# Substitutions in a minibinder against a DUF448 domain-containing protein

The target was a DUF448 domain-containing protein from Actinomycetota.

Target sequence: MKERKAPVRTCVGCGTARDKRELVRVVRTPEGHVELDGSGKANGRGAYVCPSTDCFDAAAKRRRFTSALRVNLLEDDLERLRRDLEHLLEDRMATQGR

Starting binder sequence: SREARIDALAEELWGMSEKELDATLQRYEARLLREGAPKPEVLSNLYKMLNAFLDGDEDAFRRAVSSFVSFVEEWRRRNQ

All structures, and all judgments of whether a change strengthened, weakened or maintained binding, were computed rather than measured.

## 1. Glu58Ala

Glu58, in binder helix 4, had no stable contact with the target. Its replacement by alanine was predicted to improve binding, and the variant became the best design so far. Ala58 lay against target Met1 and Glu3, and its backbone hydrogen-bonded to Glu3. Binder Ala10 and Glu11 also engaged Met1, while binder Tyr47 lost a hydrogen bond to target Arg28. In this background, a small, uncharged side chain may have let the target's N-terminus, with its acidic Glu3, settle closer.

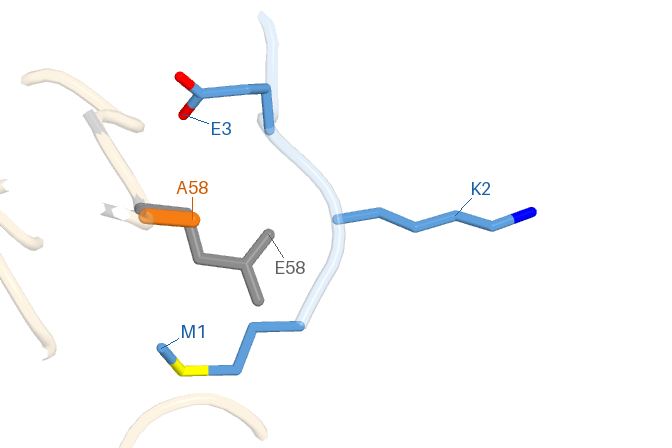
Glu58Ala, with the old side chain in gray, the new one in orange, and target Met1, Lys2 and Glu3 in blue. In every panel, a dashed line is a polar contact in that particular model; a bond that most other predictions lack is treated as absent in the text.

## 2. Ala10Lys

Ala10, in binder helix 1, rested against target Met1. Lysine here left predicted binding about the same and was not kept. Lys10 found no lasting partner, binder Glu11 lost its hold on Met1, and the backbone of binder Lys48 no longer bonded to target Asn43. These contacts apparently contributed little.

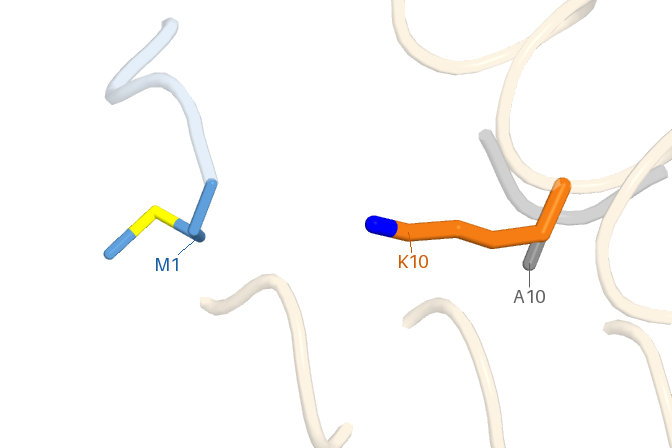
Ala10Lys beside target Met1.

## 3. Trp14Phe/Ala58Glu

Trp14, in binder helix 1, touched target Met1 and Arg4 and hydrogen-bonded to the target's Lys2 backbone, while binder Ala58 contacted target Met1 and Glu3. The pair of substitutions scored about level with the best design so far and was not adopted. Neither new residue made a persistent contact, and binder Ala10 and Glu11 released Met1, although binder Asp55 gained target Pro7. The contacts did not explain why restoring Glu58 was tolerated alongside Phe14.

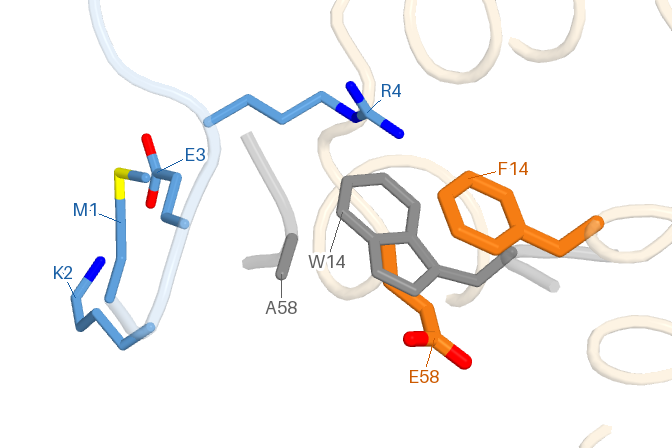
Trp14Phe/Ala58Glu with target Met1, Lys2, Glu3 and Arg4.

## 4. Ala10Ile/Phe53Leu

Binder Ala10 touched target Met1, and Phe53, in binder helix 3, lay against target Arg4 and bonded to it through the binder backbone. Predicted binding was essentially unchanged, so neither substitution was retained. Ile10 and Leu53 packed against the same partners. The backbones of binder residues 53 and 56 lost their hydrogen bonds to Arg4, but that of binder Met16 gained one, possibly in compensation.

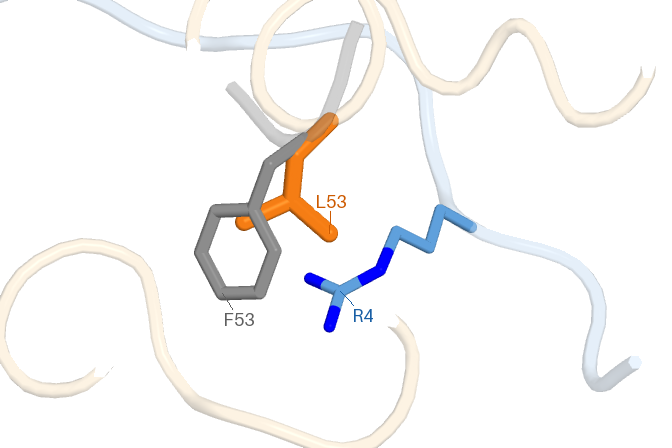
Phe53Leu next to target Arg4.

## 5. Leu50Pro

Leu50, in binder helix 3, only grazed target Arg45. Proline was predicted to impair binding severely and was rejected. The binder could no longer be placed reliably on the target. Proline lacks the amide hydrogen needed for helical hydrogen bonding, so it probably distorted the helix that carried much of the interface.

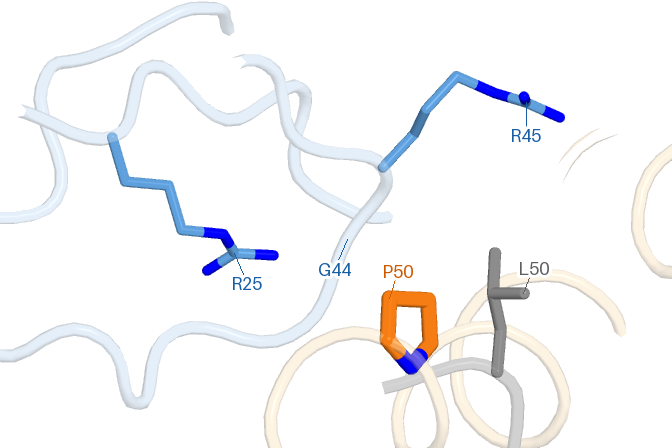
Leu50Pro with target Arg25, Gly44 and Arg45.

## 6. Asp57Asn

Asp57, in a binder loop, sat near the like charge of target Glu3. Asparagine made no appreciable difference to the score, and aspartate stayed. Asn57 made only marginal contact with Glu3; elsewhere, binder Gln26 packed against target Arg70 and binder Lys48 lost its backbone bond to target Asn43. Any repulsion relieved at position 57 was probably weak.

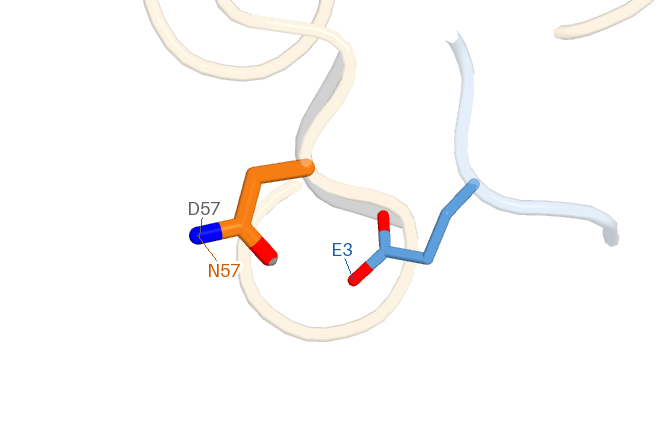
Asp57Asn beside target Glu3.

## 7. Phe53Ile

Binder Phe53, which met target Arg4 through packing and a backbone hydrogen bond, was changed to isoleucine. The variant was inferior by the score and was discarded. Ile53 preserved those interactions, but binder Gly56 lost its backbone pairing with Arg4 and binder Ala10 lost target Met1. The Gly56 bond had also disappeared in the tolerated variant containing Leu53, so that loss alone was an unlikely cause. The β-branched shape of isoleucine may have suited the helix less well.

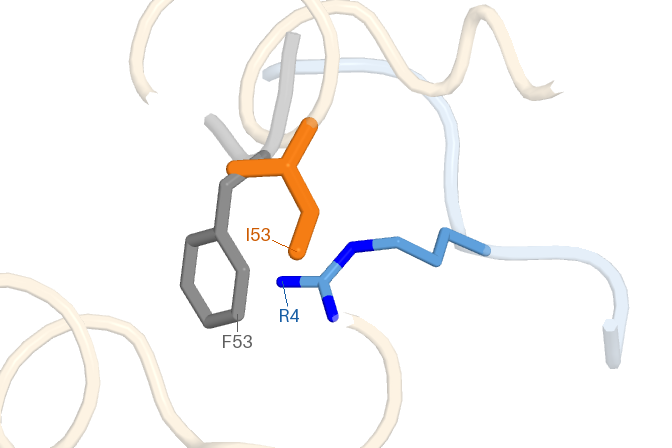
Phe53Ile next to target Arg4.

## 8. Asp22Asn/Pro40Ser

Asp22, in binder helix 2, formed salt bridges with target Arg45 and Arg70, whereas Pro40, in binder helix 3, merely brushed target Pro30 and Glu31. Together the substitutions were predicted to diminish binding, and both were dropped. Asn22 retained only a faint contact with Arg45, and Ser40 remained as peripheral as the proline. Loss of the negative charge facing the arginines was the likelier cause, although neither change was tested alone.

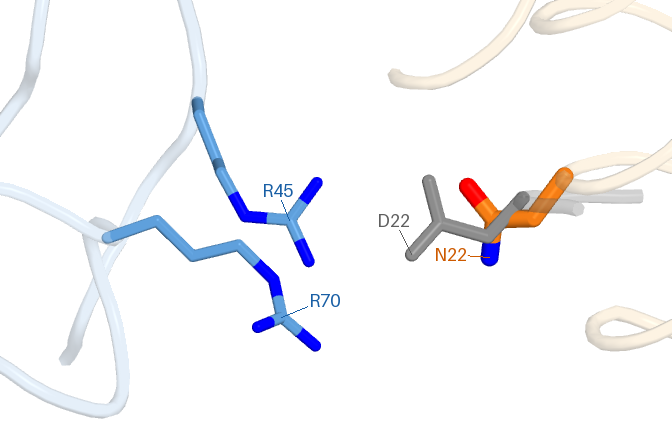
Asp22Asn with target Arg45 and Arg70.

## 9. Asp55Ser

Asp55, in binder helix 3, was salt-bridged to target Arg9 and Lys20. With serine, the design was inferior by the score and was set aside. Ser55 lightly touched target Arg4, Lys5, Ala6 and Lys20, and binder Leu54 gained packing against Arg9. A short, neutral side chain presumably could not replace a carboxylate in so basic a patch.

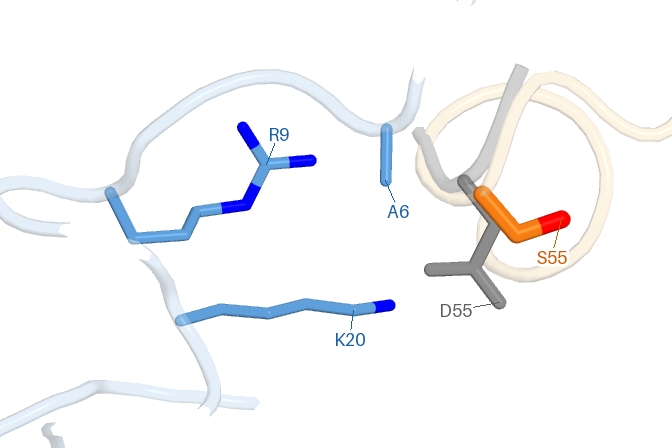
Asp55Ser among target Ala6, Arg9 and Lys20.

## 10. Gln26Asp/Phe71Tyr

Gln26, in binder helix 2, hydrogen-bonded to target Arg70, while Phe71, in binder helix 4, had no regular target partner. This combination was predicted to boost binding, and both substitutions entered the best design so far. Asp26 formed a salt bridge with Arg70, and Tyr71 made no consistent contact. The added charge pairing plausibly accounted for the gain, but an indirect contribution from Tyr71 could not be excluded.

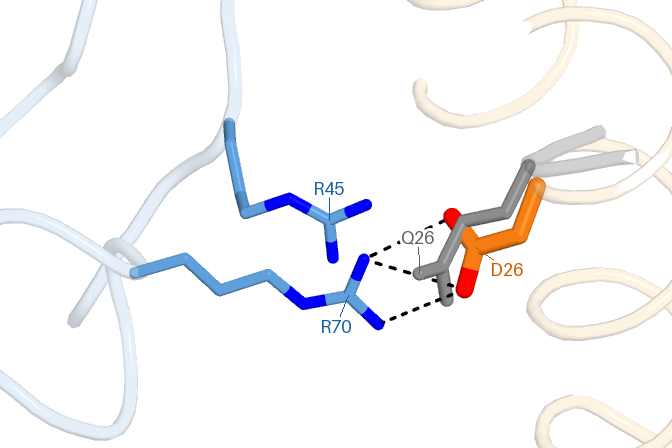
Gln26Asp with target Arg45 and Arg70.

## 11. Leu43Gln

Leu43, in binder helix 3, leaned against target Pro30. Glutamine was far inferior by the score, and leucine was kept. Gln43 still touched Pro30, and the backbone of binder Trp14 gained a bond to target Arg4, so the contacts alone did not account for the drop. A polar amide may have been costly to bury against the nonpolar proline ring.

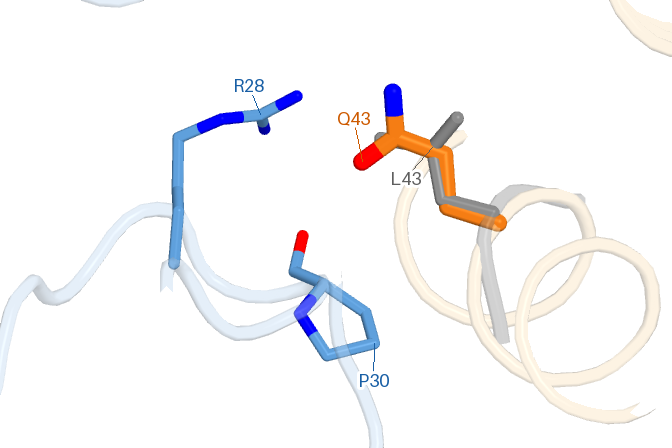
Leu43Gln near target Arg28 and Pro30.

## 12. Ser44Val

Ser44, in binder helix 3, touched target Pro30 and hydrogen-bonded to target Asn43 through both side chain and backbone. Valine was predicted to impair binding and was not carried forward. Val44 kept the packing and the backbone bond but had no hydroxyl to offer Asn43. That loss, or the bulkier branched shape, probably outweighed a new bond from binder Asn51 to the same target residue.

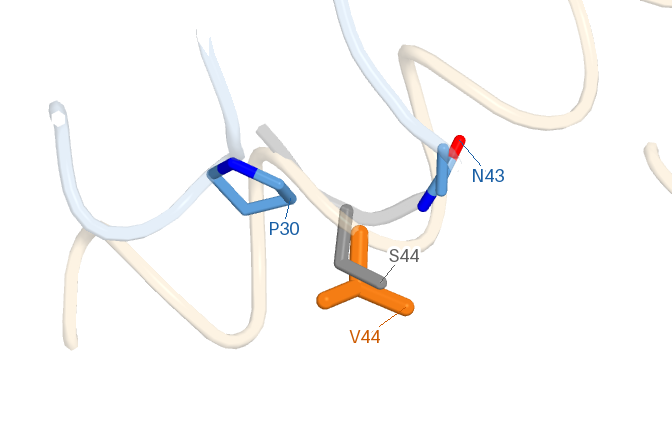
Ser44Val with target Pro30 and Asn43.

## 13. Asp57Lys

Binder Asp57, still close to target Glu3, was changed to the oppositely charged lysine. Predicted binding was about the same, and the best design so far stood. Lys57 scarcely reached Glu3 and formed no salt bridge, while binder Trp14 gained a backbone bond to target Arg4. The similar results for acidic, neutral and basic residues suggested that charge mattered little at this loop position.

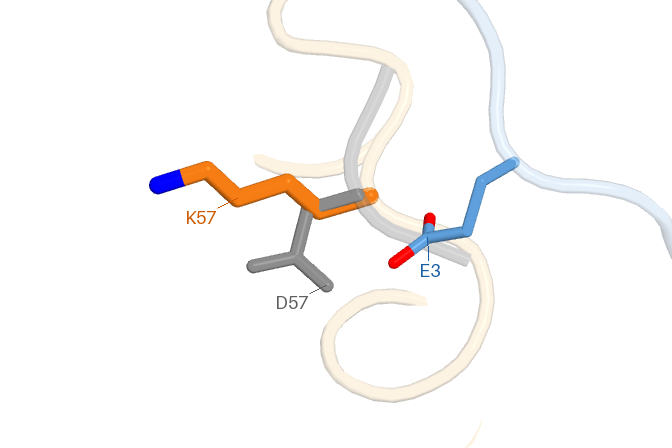
Asp57Lys beside target Glu3.

## 14. Tyr47Phe

Tyr47, in binder helix 3, lay across target Pro30, Gly44 and Arg45, having lost its hydrogen bond to target Arg28 in variant 1. The phenylalanine variant was superior by the score and became the best design so far. Phe47 kept the same packing, and the backbone of binder Trp14 bonded to target Arg4. Removing a hydroxyl with no target partner may have lowered the cost of burying the ring.

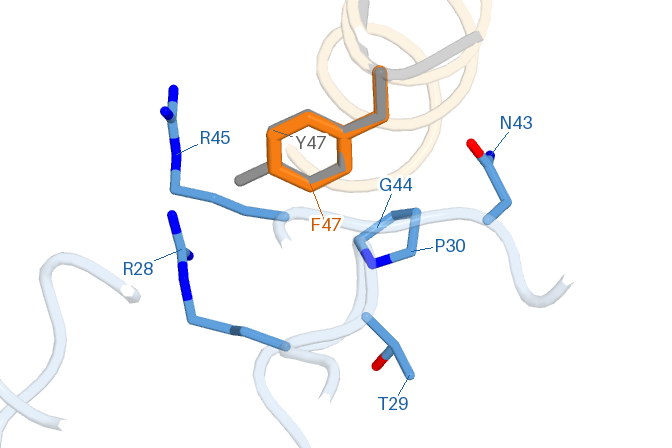
Tyr47Phe with target Arg28, Thr29, Pro30, Asn43, Gly44 and Arg45.

## 15. Tyr28Trp/Gly56Asn

Tyr28, in binder helix 2, made no sustained target contact, while Gly56, in a binder loop, paired backbone to backbone with target Arg4. The double substitution was predicted to diminish binding and was rejected. Trp28 likewise found no partner. Asn56 packed against Arg4 and bonded to the backbone of target Lys5, but the original pairing vanished, as did the bond from binder Ala58 to target Glu3. Glycine may have allowed a more suitable turn, though an effect of Trp28 on the fold remained possible.

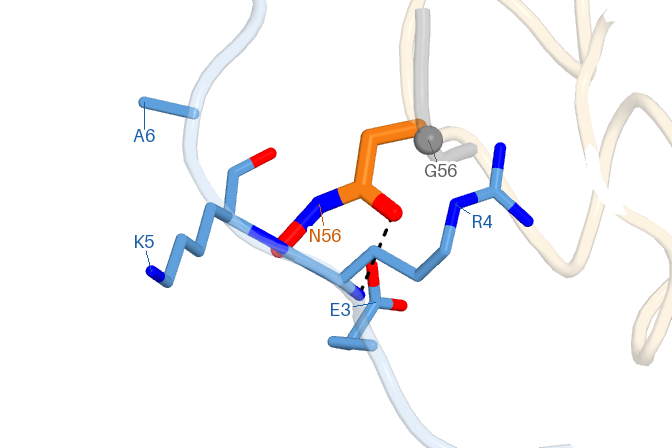
Gly56Asn alongside target Glu3, Arg4, Lys5 and Ala6.

## 16. Phe47Asp

Binder Phe47 covered target Pro30, Gly44 and Arg45. Aspartate in its place was inferior by the score, so the ring was retained. Asp47 formed a salt bridge with target Arg28 and still touched Gly44 and Arg45, but lost Pro30. Binder Lys48 exchanged its backbone bond to target Asn43 for packing. Broad nonpolar contact appeared to be worth more here than a new charge pair.

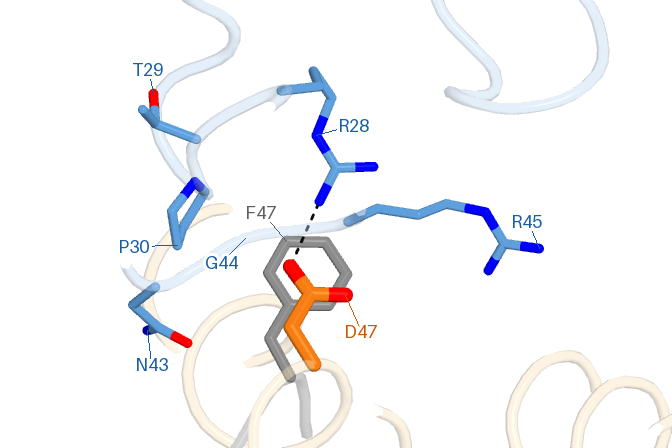
Phe47Asp with target Arg28, Thr29, Pro30, Asn43, Gly44 and Arg45.

## 17. Phe47Asp/Ala58Glu

This variant replaced both binder Phe47, which lay on target Pro30, Gly44 and Arg45, and binder Ala58, which met target Met1 and Glu3. It was predicted to impair binding greatly and was discarded. Asp47 again paired with target Arg28, while Glu58 made no stable contact and binder Ala10 and Glu11 let go of Met1. The larger drop than with Phe47Asp alone implicated Glu58, although variant 3 suggested that its cost depended on the surrounding sequence.

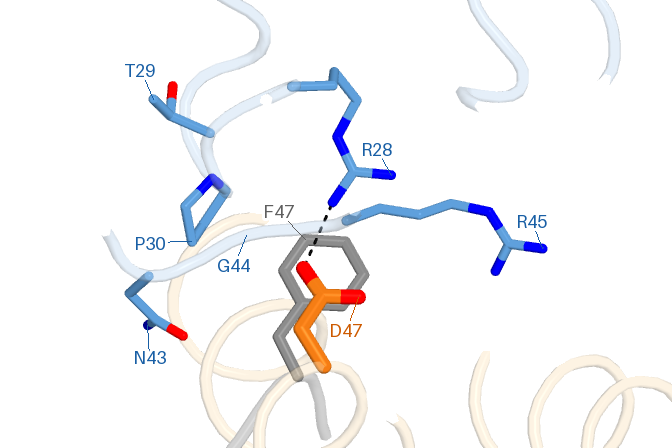
Phe47Asp in the double variant, with target Arg28, Thr29, Pro30, Asn43, Gly44 and Arg45.

## 18. Asn51Thr

Asn51, in binder helix 3, hydrogen-bonded to the backbone of target Gly44. Threonine was comparable by the score and was not adopted. Thr51 only skimmed target Arg9, Arg25 and Gly44, and binder Lys48 again traded its bond to target Asn43 for packing. The bond to Gly44 therefore seemed dispensable.

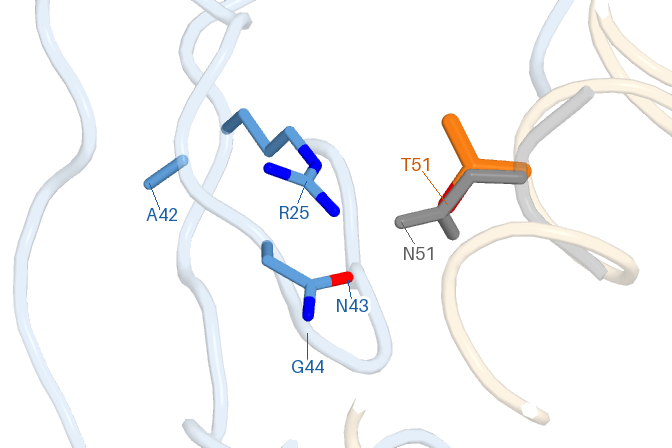
Asn51Thr near target Arg25, Ala42, Asn43 and Gly44.

## The final design and the target's preferences

The best design overall was variant 14, which carried Gln26Asp/Tyr47Phe/Glu58Ala/Phe71Tyr. It was far superior to the starting design by the score, and its interface was predicted with confidence.

Final binder sequence: SREARIDALAEELWGMSEKELDATLDRYEARLLREGAPKPEVLSNLFKMLNAFLDGDADAFRRAVSSFVSYVEEWRRRNQ

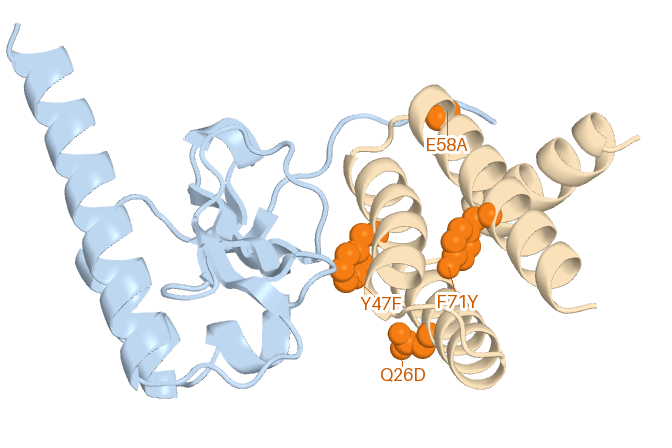
The whole final complex, with the target in pale blue, the binder in pale orange, and side chains that differ from the start as orange spheres.

The predictions favored acidic binder residues facing the target's basic patches: Asp22 at target Arg45 and Arg70, Asp26 at Arg70, and Asp55 at target Arg9 and Lys20. Of these, only position 55 was tested alone. Around target Pro30 they favored nonpolar side chains, namely binder Leu43 and Phe47, with the small hydroxyl-bearing Ser44 of the binder reaching target Asn43. Along the target's N-terminus, the preferred binder residues were a small, neutral Ala58, probably Gly56, and phenylalanine or perhaps leucine at position 53. Binder positions 10, 51 and 57 tolerated the substitutions tried.

The predictions weighed most heavily against proline at binder position 50, within helix 3, glutamine at 43, and acidic residues at 47 and 58 together. They also disfavored β-branched residues at 44 and 53, removal of the salt-bridging aspartates, and exchange of the ring at 47 for aspartate, even though that created a salt bridge.